The target, a bacterial SH3b domain-containing protein, poses a problem of mixed chemistry. Its site is built largely from strands and loops, with aromatic and aliphatic side chains lying among charged ones. A binder has to cover the greasy parts while leaving the polar groups with partners, either its own or water.

Target sequence: MKKLSLFLITALMFAGIGISSETYAKDIIPVRPNVTQTTTIGMYQVGDDVKIYKEPNEDSQILYRVRWNNDEFFPSEIGFDNFFTVFLPKKNLALVSVTDFNDDWVEIIYNNSTGQTGWIKKDDPYKFMTWINFYNTYGKKYGLVLLKSAPETCKDIKAQTEDLAKTISTMNYPQKINLNVIRGNWALVSVFDLDKTPKTGYVRWRSDNGVRYFFPDIK

The starting design is a helical minibinder of 68 residues: MRFRQFVQALDRHSDHPAVARGYARFIEAYQDGRSPSLEEIFAELLAELRASGEPEAVEEFKRVFEES

Predicted structure:
Amino acid sequence: MKKLSLFLITALMFAGIGISSETYAKDIIPVRPNVTQTTTIGMYQVGDDVKIYKEPNEDSQILYRVRWNNDEFFPSEIGFDNFFTVFLPKKNLALVSVTDFNDDWVEIIYNNSTGQTGWIKKDDPYKFMTWINFYNTYGKKYGLVLLKSAPETCKDIKAQTEDLAKTISTMNYPQKINLNVIRGNWALVSVFDLDKTPKTGYVRWRSDNGVRYFFPDIK
Amino acid sequence: MRFRQFVQALDRHSDHPAVARGYARFIEAYQDGRSPSLEEIFAELLAELRASGEPEAVEEFKRVFEES
Repeated sequence: MKKLSLFLITALMFAGIGISSETYAKDIIPVRPNVTQTTTIGMYQVGDDVKIYKEPNEDSQILYRVRWNNDEFFPSEIGFDNFFTVFLPKKNLALVSVTDFNDDWVEIIYNNSTGQTGWIKKDDPYKFMTWINFYNTYGKKYGLVLLKSAPETCKDIKAQTEDLAKTISTMNYPQKINLNVIRGNWALVSVFDLDKTPKTGYVRWRSDNGVRYFFPDIK
Repeated sequence: MRFRQFVQALDRHSDHPAVARGYARFIEAYQDGRSPSLEEIFAELLAELRASGEPEAVEEFKRVFEES
């Protein structure tokens, strides 16, 4: 299996198969360094023509000019799969990971496989959202999916927001994970498992250093 | 101003009601072009955290604001 379910679904969308409702985020990209997750503070919605600067000022060197539409991405050495963290054009989502920002500039990871960063100028229709804001918006609406990269212990549903808390139940074949509340790196969820009555409790959605274990299941 | 450390502090303490309110106000201010000011949001956040008896959070946000 290509462990590229996001890539595969995205690639199918760009090949013009007409149905892209199956696109969702999974951690199946082995070349993406873990350190890039730990430096991110959220995501930014970008347009289809993006100038990426070395420094957050207009006199700085332009590292890349990224241009894309639903079918093509320039430059090819970056590409859709490395540039976007979430790319669902039918939902008007074209989100890149953010590592920092100031009043007028946003520092993004423009290549998720290398962790390379650069600055883009903030534009009025393009908005930053923190990870918690993203989960409260899309996670509450669509629910969550457990990422394949998550430790097995993330299947445990806890009574409290602590790793050593009592385990209420352990996911086996979760069919739906409704997000109720985000509490720091923990999420109060209701899990509908194939072979169990629904269980409500806390799961660890993010490590203490920022690695995500659950992701919104945007359809 | 660089906001990374401030956002990280908001995330770490987001379970606290005062931080959750400050978080919402910060996002609103950023998306709407900074009204109210970051100083006002920070001052209110500190006041609420002190009233709640959260000295570690108070010191972290003070340090982050001074470094921003």

All structures and binding changes here are computed predictions, and none comes from an experiment. Each candidate is made from the baseline, the best design up to that point, and is compared with it.

## Candidate 1: R4P

The binder's Arg4, early in its first helix, rests against the target's Ile41 and Asp100, and its backbone hydrogen-bonds to Asp100. What does R4P do?

Result: The candidate is a far poorer predicted binder, with no reliable placement on the target. Proline lacks both a backbone NH and arginine's long, charged side chain, and either loss could matter.

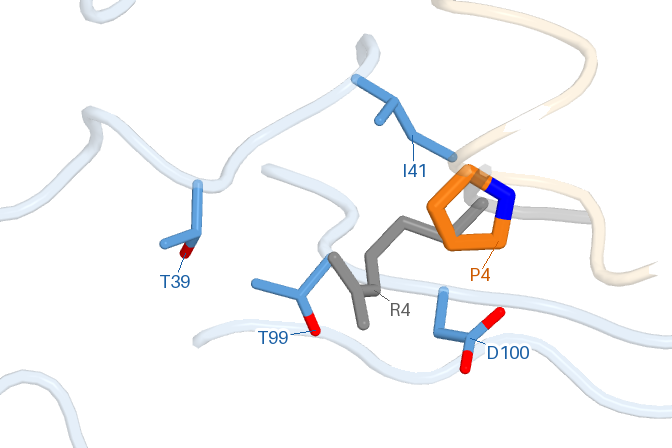
R4P beside the target's Ile41 and Asp100, with the old side chain gray, the new one orange and target residues blue. Dashes in these pictures mark polar contacts in a single prediction; the discussion ignores those that don't recur across predictions.

## Candidate 2: R4M

R4M keeps the backbone NH and a long side chain. Can methionine stand in for arginine against the target's Ile41 and Asp100?

Result: This too is a far poorer predicted binder that cannot be placed with confidence. Both replacements remove a positive charge near acidic Asp100, which may be the shared cause.

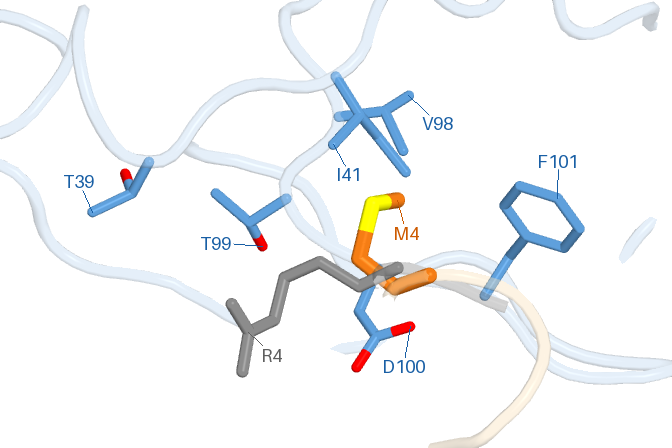
R4M, laid onto the baseline's pose, near the target's Ile41 and Asp100.

## Candidate 3: I27V

In the binder's second helix, Ile27 leans on the target's Thr130. What follows when I27V trims it by one carbon?

Result: The trimmed design is a poorer predicted binder, and its position is uncertain. Reduced packing may matter in this baseline, but there are no dependable contacts to confirm it.

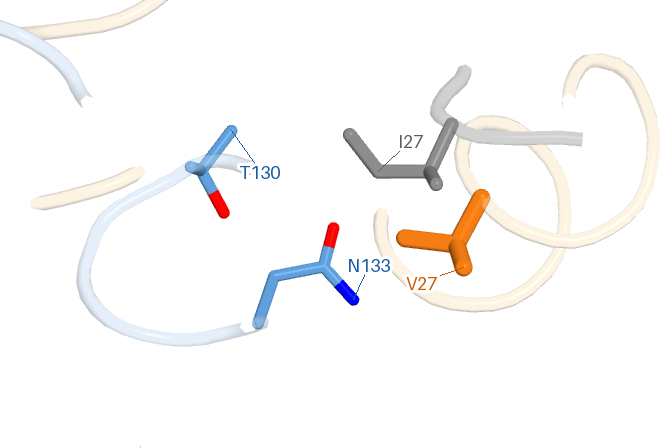
I27V with the target's Thr130 and Asn133.

## Candidate 4: F3Y

The binder's Phe3 lies against the target's Phe101 and Asn102, while its backbone hydrogen-bonds to Asp100 and to the backbone of Phe101. How does the hydroxyl added by F3Y fare?

Result: It yields a far better predicted binder, and F3Y enters the baseline. Tyr3 keeps the old contacts and also touches and hydrogen-bonds to the target's Asp103. Elsewhere, the binder's Arg4 and Tyr30 gain hydrogen bonds to the target backbone at Thr99 and Asn102, respectively. The hydroxyl probably anchors the Asp103 loop and helps the surrounding interface settle.

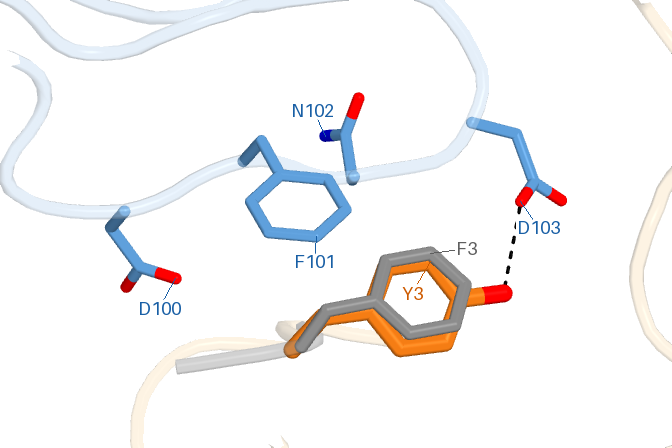
F3Y alongside the target's Asp100, Phe101, Asn102 and Asp103.

## Candidate 5: R2E, I27L, Y30H

The binder's Arg2 forms a salt bridge with the target's Asp100 and touches Trp119. Ile27 now meets the target's Phe128 and Thr130, while Tyr30 sits among Phe101, Asp103, Lys122 and Phe128. What happens with R2E, I27L and Y30H together?

Result: The combination is a far poorer predicted binder with no trustworthy pose. Glutamate could repel Asp100, and histidine offers less nonpolar surface than tyrosine, but no single mutation can be blamed.

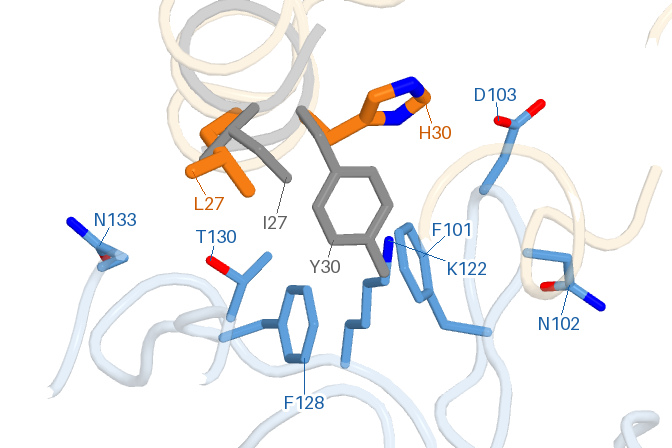
Y30H and I27L near the target's Phe101, Lys122, Phe128 and Thr130.

## Candidate 6: V7W

The binder's Val7, in the first helix, nestles against the target's Ile41 and Phe101. How does this hydrophobic patch respond to V7W?

Result: Tryptophan makes this a far poorer predicted binder, and no convincing complex emerges. The indole ring is probably too large for a space that valine fits.

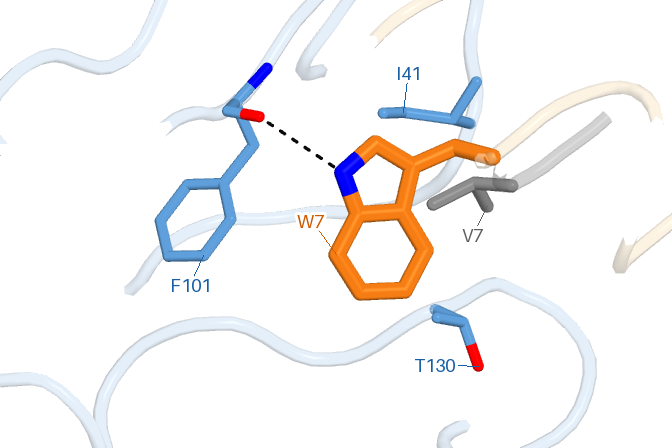
V7W with the target's Ile41, Phe101 and Thr130.

## Candidate 7: Y3V

The binder's Tyr3 runs along the target from Asp100 to Asp103. What comes of Y3V, which puts a short, branched side chain there?

Result: The design is a far poorer predicted binder. Val3 retains the backbone hydrogen bonds and contact with Phe101 but reaches neither Asn102 nor Asp103. The binder's Arg2 also loses its salt bridge, and Val7 slips off Phe101. Tyrosine's reach seems to steady its neighbors.

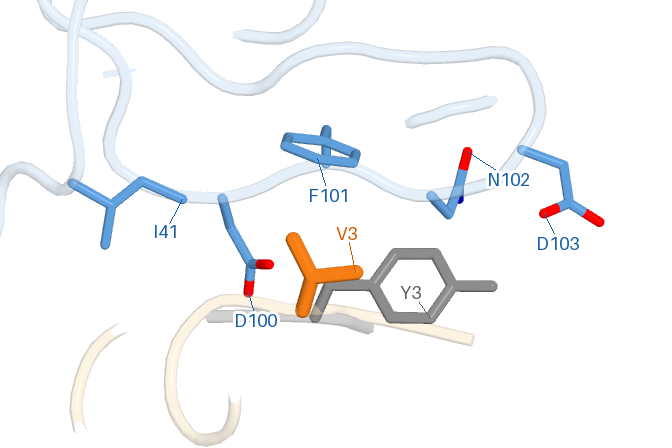
Y3V next to the target's Phe101, Asn102 and Asp103.

## Candidate 8: Y23F

In the second helix, the binder's Tyr23 touches the target's Thr130 and Ile132 and hydrogen-bonds to Thr130. What is the effect of removing its hydroxyl with Y23F?

Result: This is an about equally good predicted binder, so the baseline stands. Phe23 keeps only the packing against Thr130. The lost hydrogen bond appears to be worth little, perhaps because water can replace it.

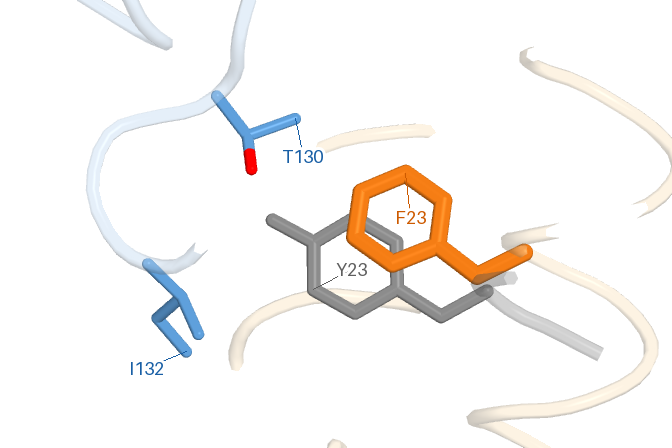
Y23F beside the target's Thr130 and Ile132.

## Candidate 9: G33F

Gly33, in the loop after the binder's second helix, only grazes the target's Lys122. What does a ring contribute in G33F?

Result: As a predicted binder, the candidate is roughly level with the baseline and is not kept. Phe33 does settle against Lys122, but covering a flexible, charged side chain probably earns little.

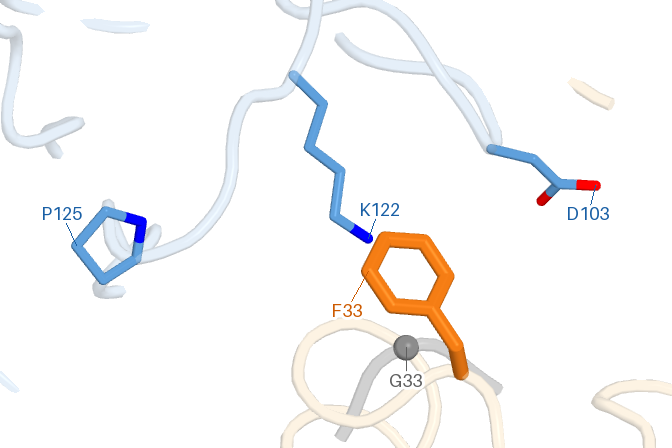
G33F near the target's Asp103, Lys122 and Pro125.

## Candidate 10: M1D, Y3W, D11T

The binder's Met1 brushes the target from Phe101 to Asp103, where Tyr3 is hydrogen-bonded. Its Asp11 touches the target's Ile132 and forms a salt bridge with Arg206. How do M1D, Y3W and D11T fare as a set?

Result: They give a far poorer predicted binder whose placement is unresolved. The set puts a negative charge near Asp103, removes the tyrosine hydroxyl and gives up the partner for Arg206. Any of these could be responsible.

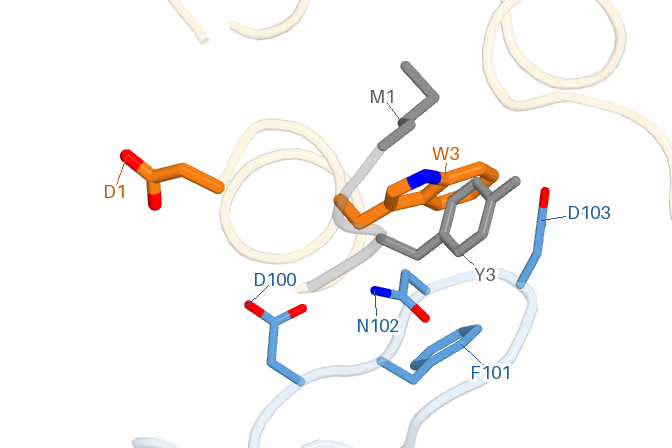
Y3W and M1D, laid onto the baseline's pose, near the target's Phe101, Asn102 and Asp103.

## Candidate 11: Y3N

The binder's Tyr3 both covers the target's Phe101 and hydrogen-bonds to Asp103. Can the small polar amide of Y3N do that work?

Result: Asparagine leaves a far poorer predicted binder. Asn3 touches Phe101 and hydrogen-bonds to its backbone, but the original backbone bonds and the link to Asp103 disappear. A polar group apparently needs the ring's length to deliver it to Asp103.

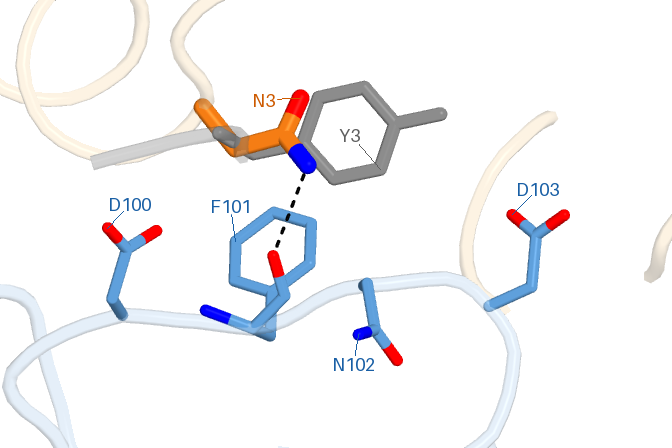
Y3N with the target's Asp100, Phe101 and Asp103.

## Candidate 12: Y30W

The binder's Tyr30 contacts the target's Phe101, Asp103, Lys122 and Phe128. It hydrogen-bonds to the backbone of Asn102 and, through its own backbone, to Lys122. What does the larger ring of Y30W do here?

Result: The candidate is a better predicted binder, and Y30W joins the baseline. Trp30 preserves those hydrogen bonds and trades contact with Asp103 for Val106. The indole likely fills this hydrophobic hollow more completely, outweighing the loss of the bond between the binder's Tyr23 and the target's Thr130.

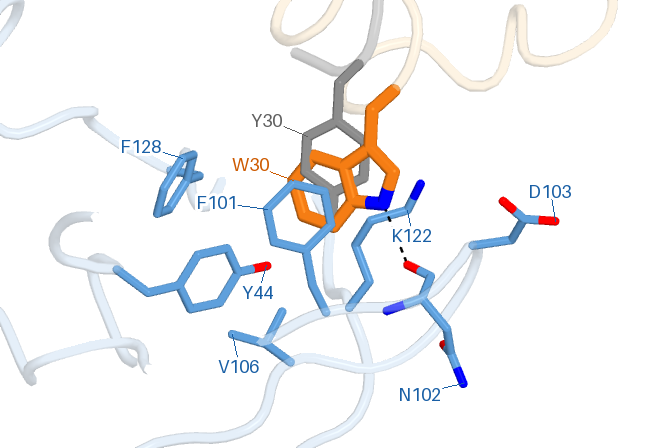
Y30W among the target's Phe101, Val106, Lys122 and Phe128.

## Candidate 13: S14A, Q31N, A57I

The binder's Ser14, in a loop, now skims the target's Ile132 and Gly184. Gln31 rests on the target's Lys127 and hydrogen-bonds to the backbone of Tyr126 and Phe128, while Ala57, in the binder's fourth helix, makes no lasting contact. What do S14A, Q31N and A57I do together?

Result: A better predicted binder emerges, and all three mutations are carried forward. Asn31 keeps the bond to Phe128, loses that to Tyr126 and adds one from its own backbone to Lys127. Ala14 hardly meets the target, and Ile57 stays clear of it. The shorter amide may fit better, but the credit cannot be divided.

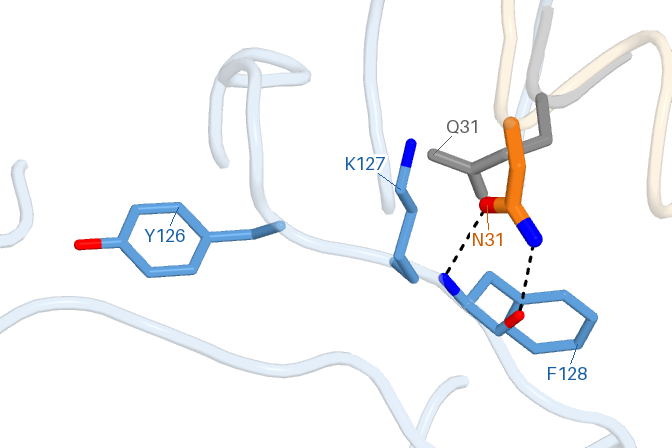
Q31N beside the target's Tyr126, Lys127 and Phe128.

## Candidate 14: L10M, Y23L, I27V

The binder's Leu10 has no regular partner on the target, Tyr23 lies on Thr130, and Ile27 spans Phe128 and Thr130. What is the effect of combining L10M, Y23L and I27V?

Result: The design is about as good a predicted binder as the baseline, which stays. Met10 remains off the interface, Leu23 still touches Thr130, and Val27 keeps only Phe128. This area seems tolerant of different hydrophobic shapes.

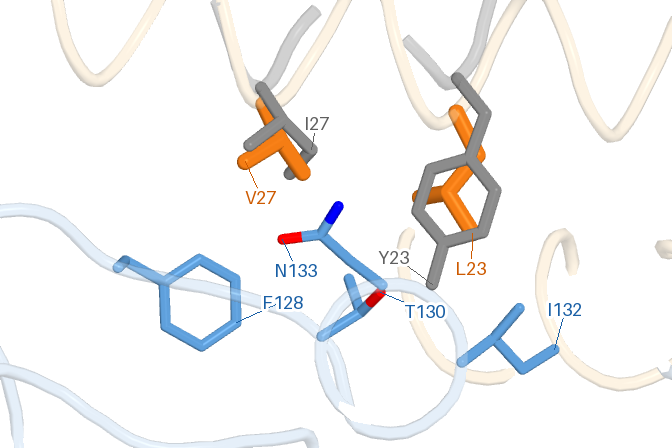
I27V and Y23L near the target's Phe128 and Thr130.

## Candidate 15: R2A, Y3L, D15H

The binder's Arg2 pairs with the target's Asp100 and touches Trp119, Tyr3 bonds to Asp103, and Asp15 lies loosely near Arg183. What comes of R2A, Y3L and D15H?

Result: Together they make a far poorer predicted binder. His15 gains packing against Arg183, but Ala2 loses the salt bridge and Trp119, and Leu3 falls short of Asn102 and Asp103. Those losses are the likely cause, although their shares are unknown.

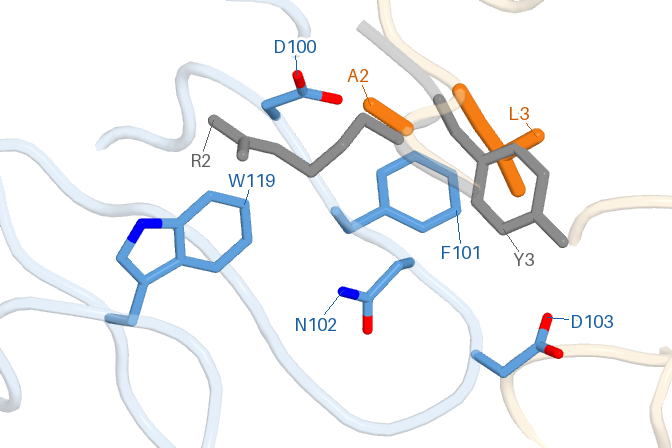
Y3L and R2A with the target's Asp100, Phe101, Asp103 and Trp119.

## Candidate 16: I27V

The binder's Ile27 touches the target's Phe128 and Thr130. How does I27V alone behave in the present baseline?

Result: It is neither a clearly better nor a clearly poorer predicted binder, so isoleucine stays. Val27 holds Phe128 and lets go of Thr130. The same mutation was unfavorable in the starting design, so the mutations adopted since may have made the extra carbon dispensable.

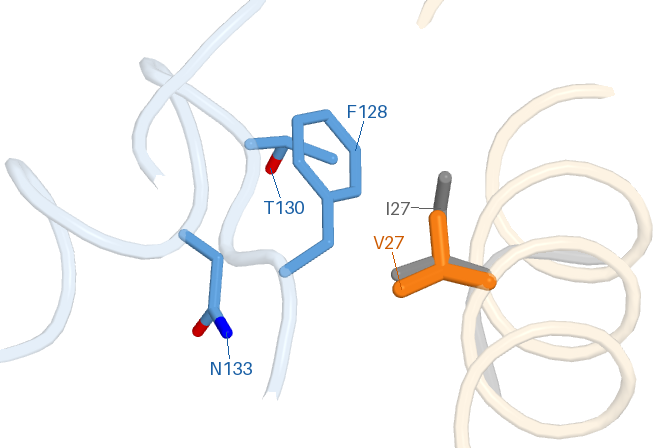
I27V with the target's Phe128, Thr130 and Asn133.

## What the target wants

The best design is candidate 13, which carries F3Y, S14A, Y30W, Q31N and A57I. It is a far better predicted binder than the starting design, with a confidently modelled interface.

Final sequence: MRYRQFVQALDRHADHPAVARGYARFIEAWNDGRSPSLEEIFAELLAELRASGEPEIVEEFKRVFEES

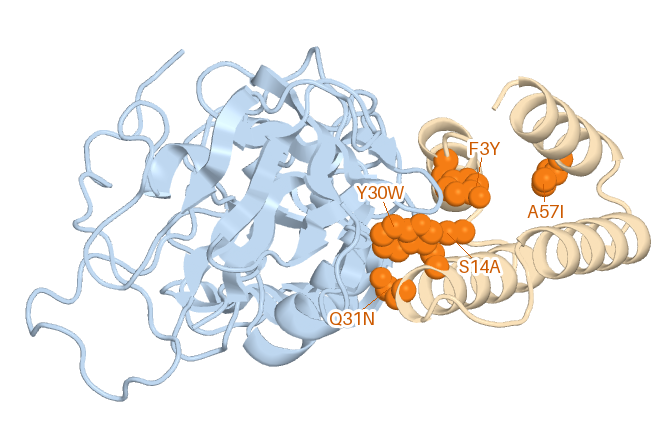
The final complex, with the target pale blue, the binder pale orange and side chains that differ from the start as orange spheres.

The predictions favor a binder that surrounds the target's Phe101 with hydrophobic side chains and hydrogen-bonds to the nearby backbone. Tyrosine suits binder position 3, where it reaches the target's Asp103, and tryptophan suits position 30, among Phe101, Val106 and Phe128. Position 7 prefers compact valine to tryptophan, and position 4 prefers arginine to proline or methionine.

The modelled interface also pairs the binder's Arg2, Asp11 and Asp32 with the target's Asp100, Arg206 and Lys127, respectively, and places Asn31 against the backbone of Phe128. None of these was tested alone. Binder positions 23 and 27 accept some hydrophobic variation once the main contacts are in place, and a ring at 33 adds little. The predictions argue most strongly against short side chains at 3, bulk at 7 and giving up the arginine at 4.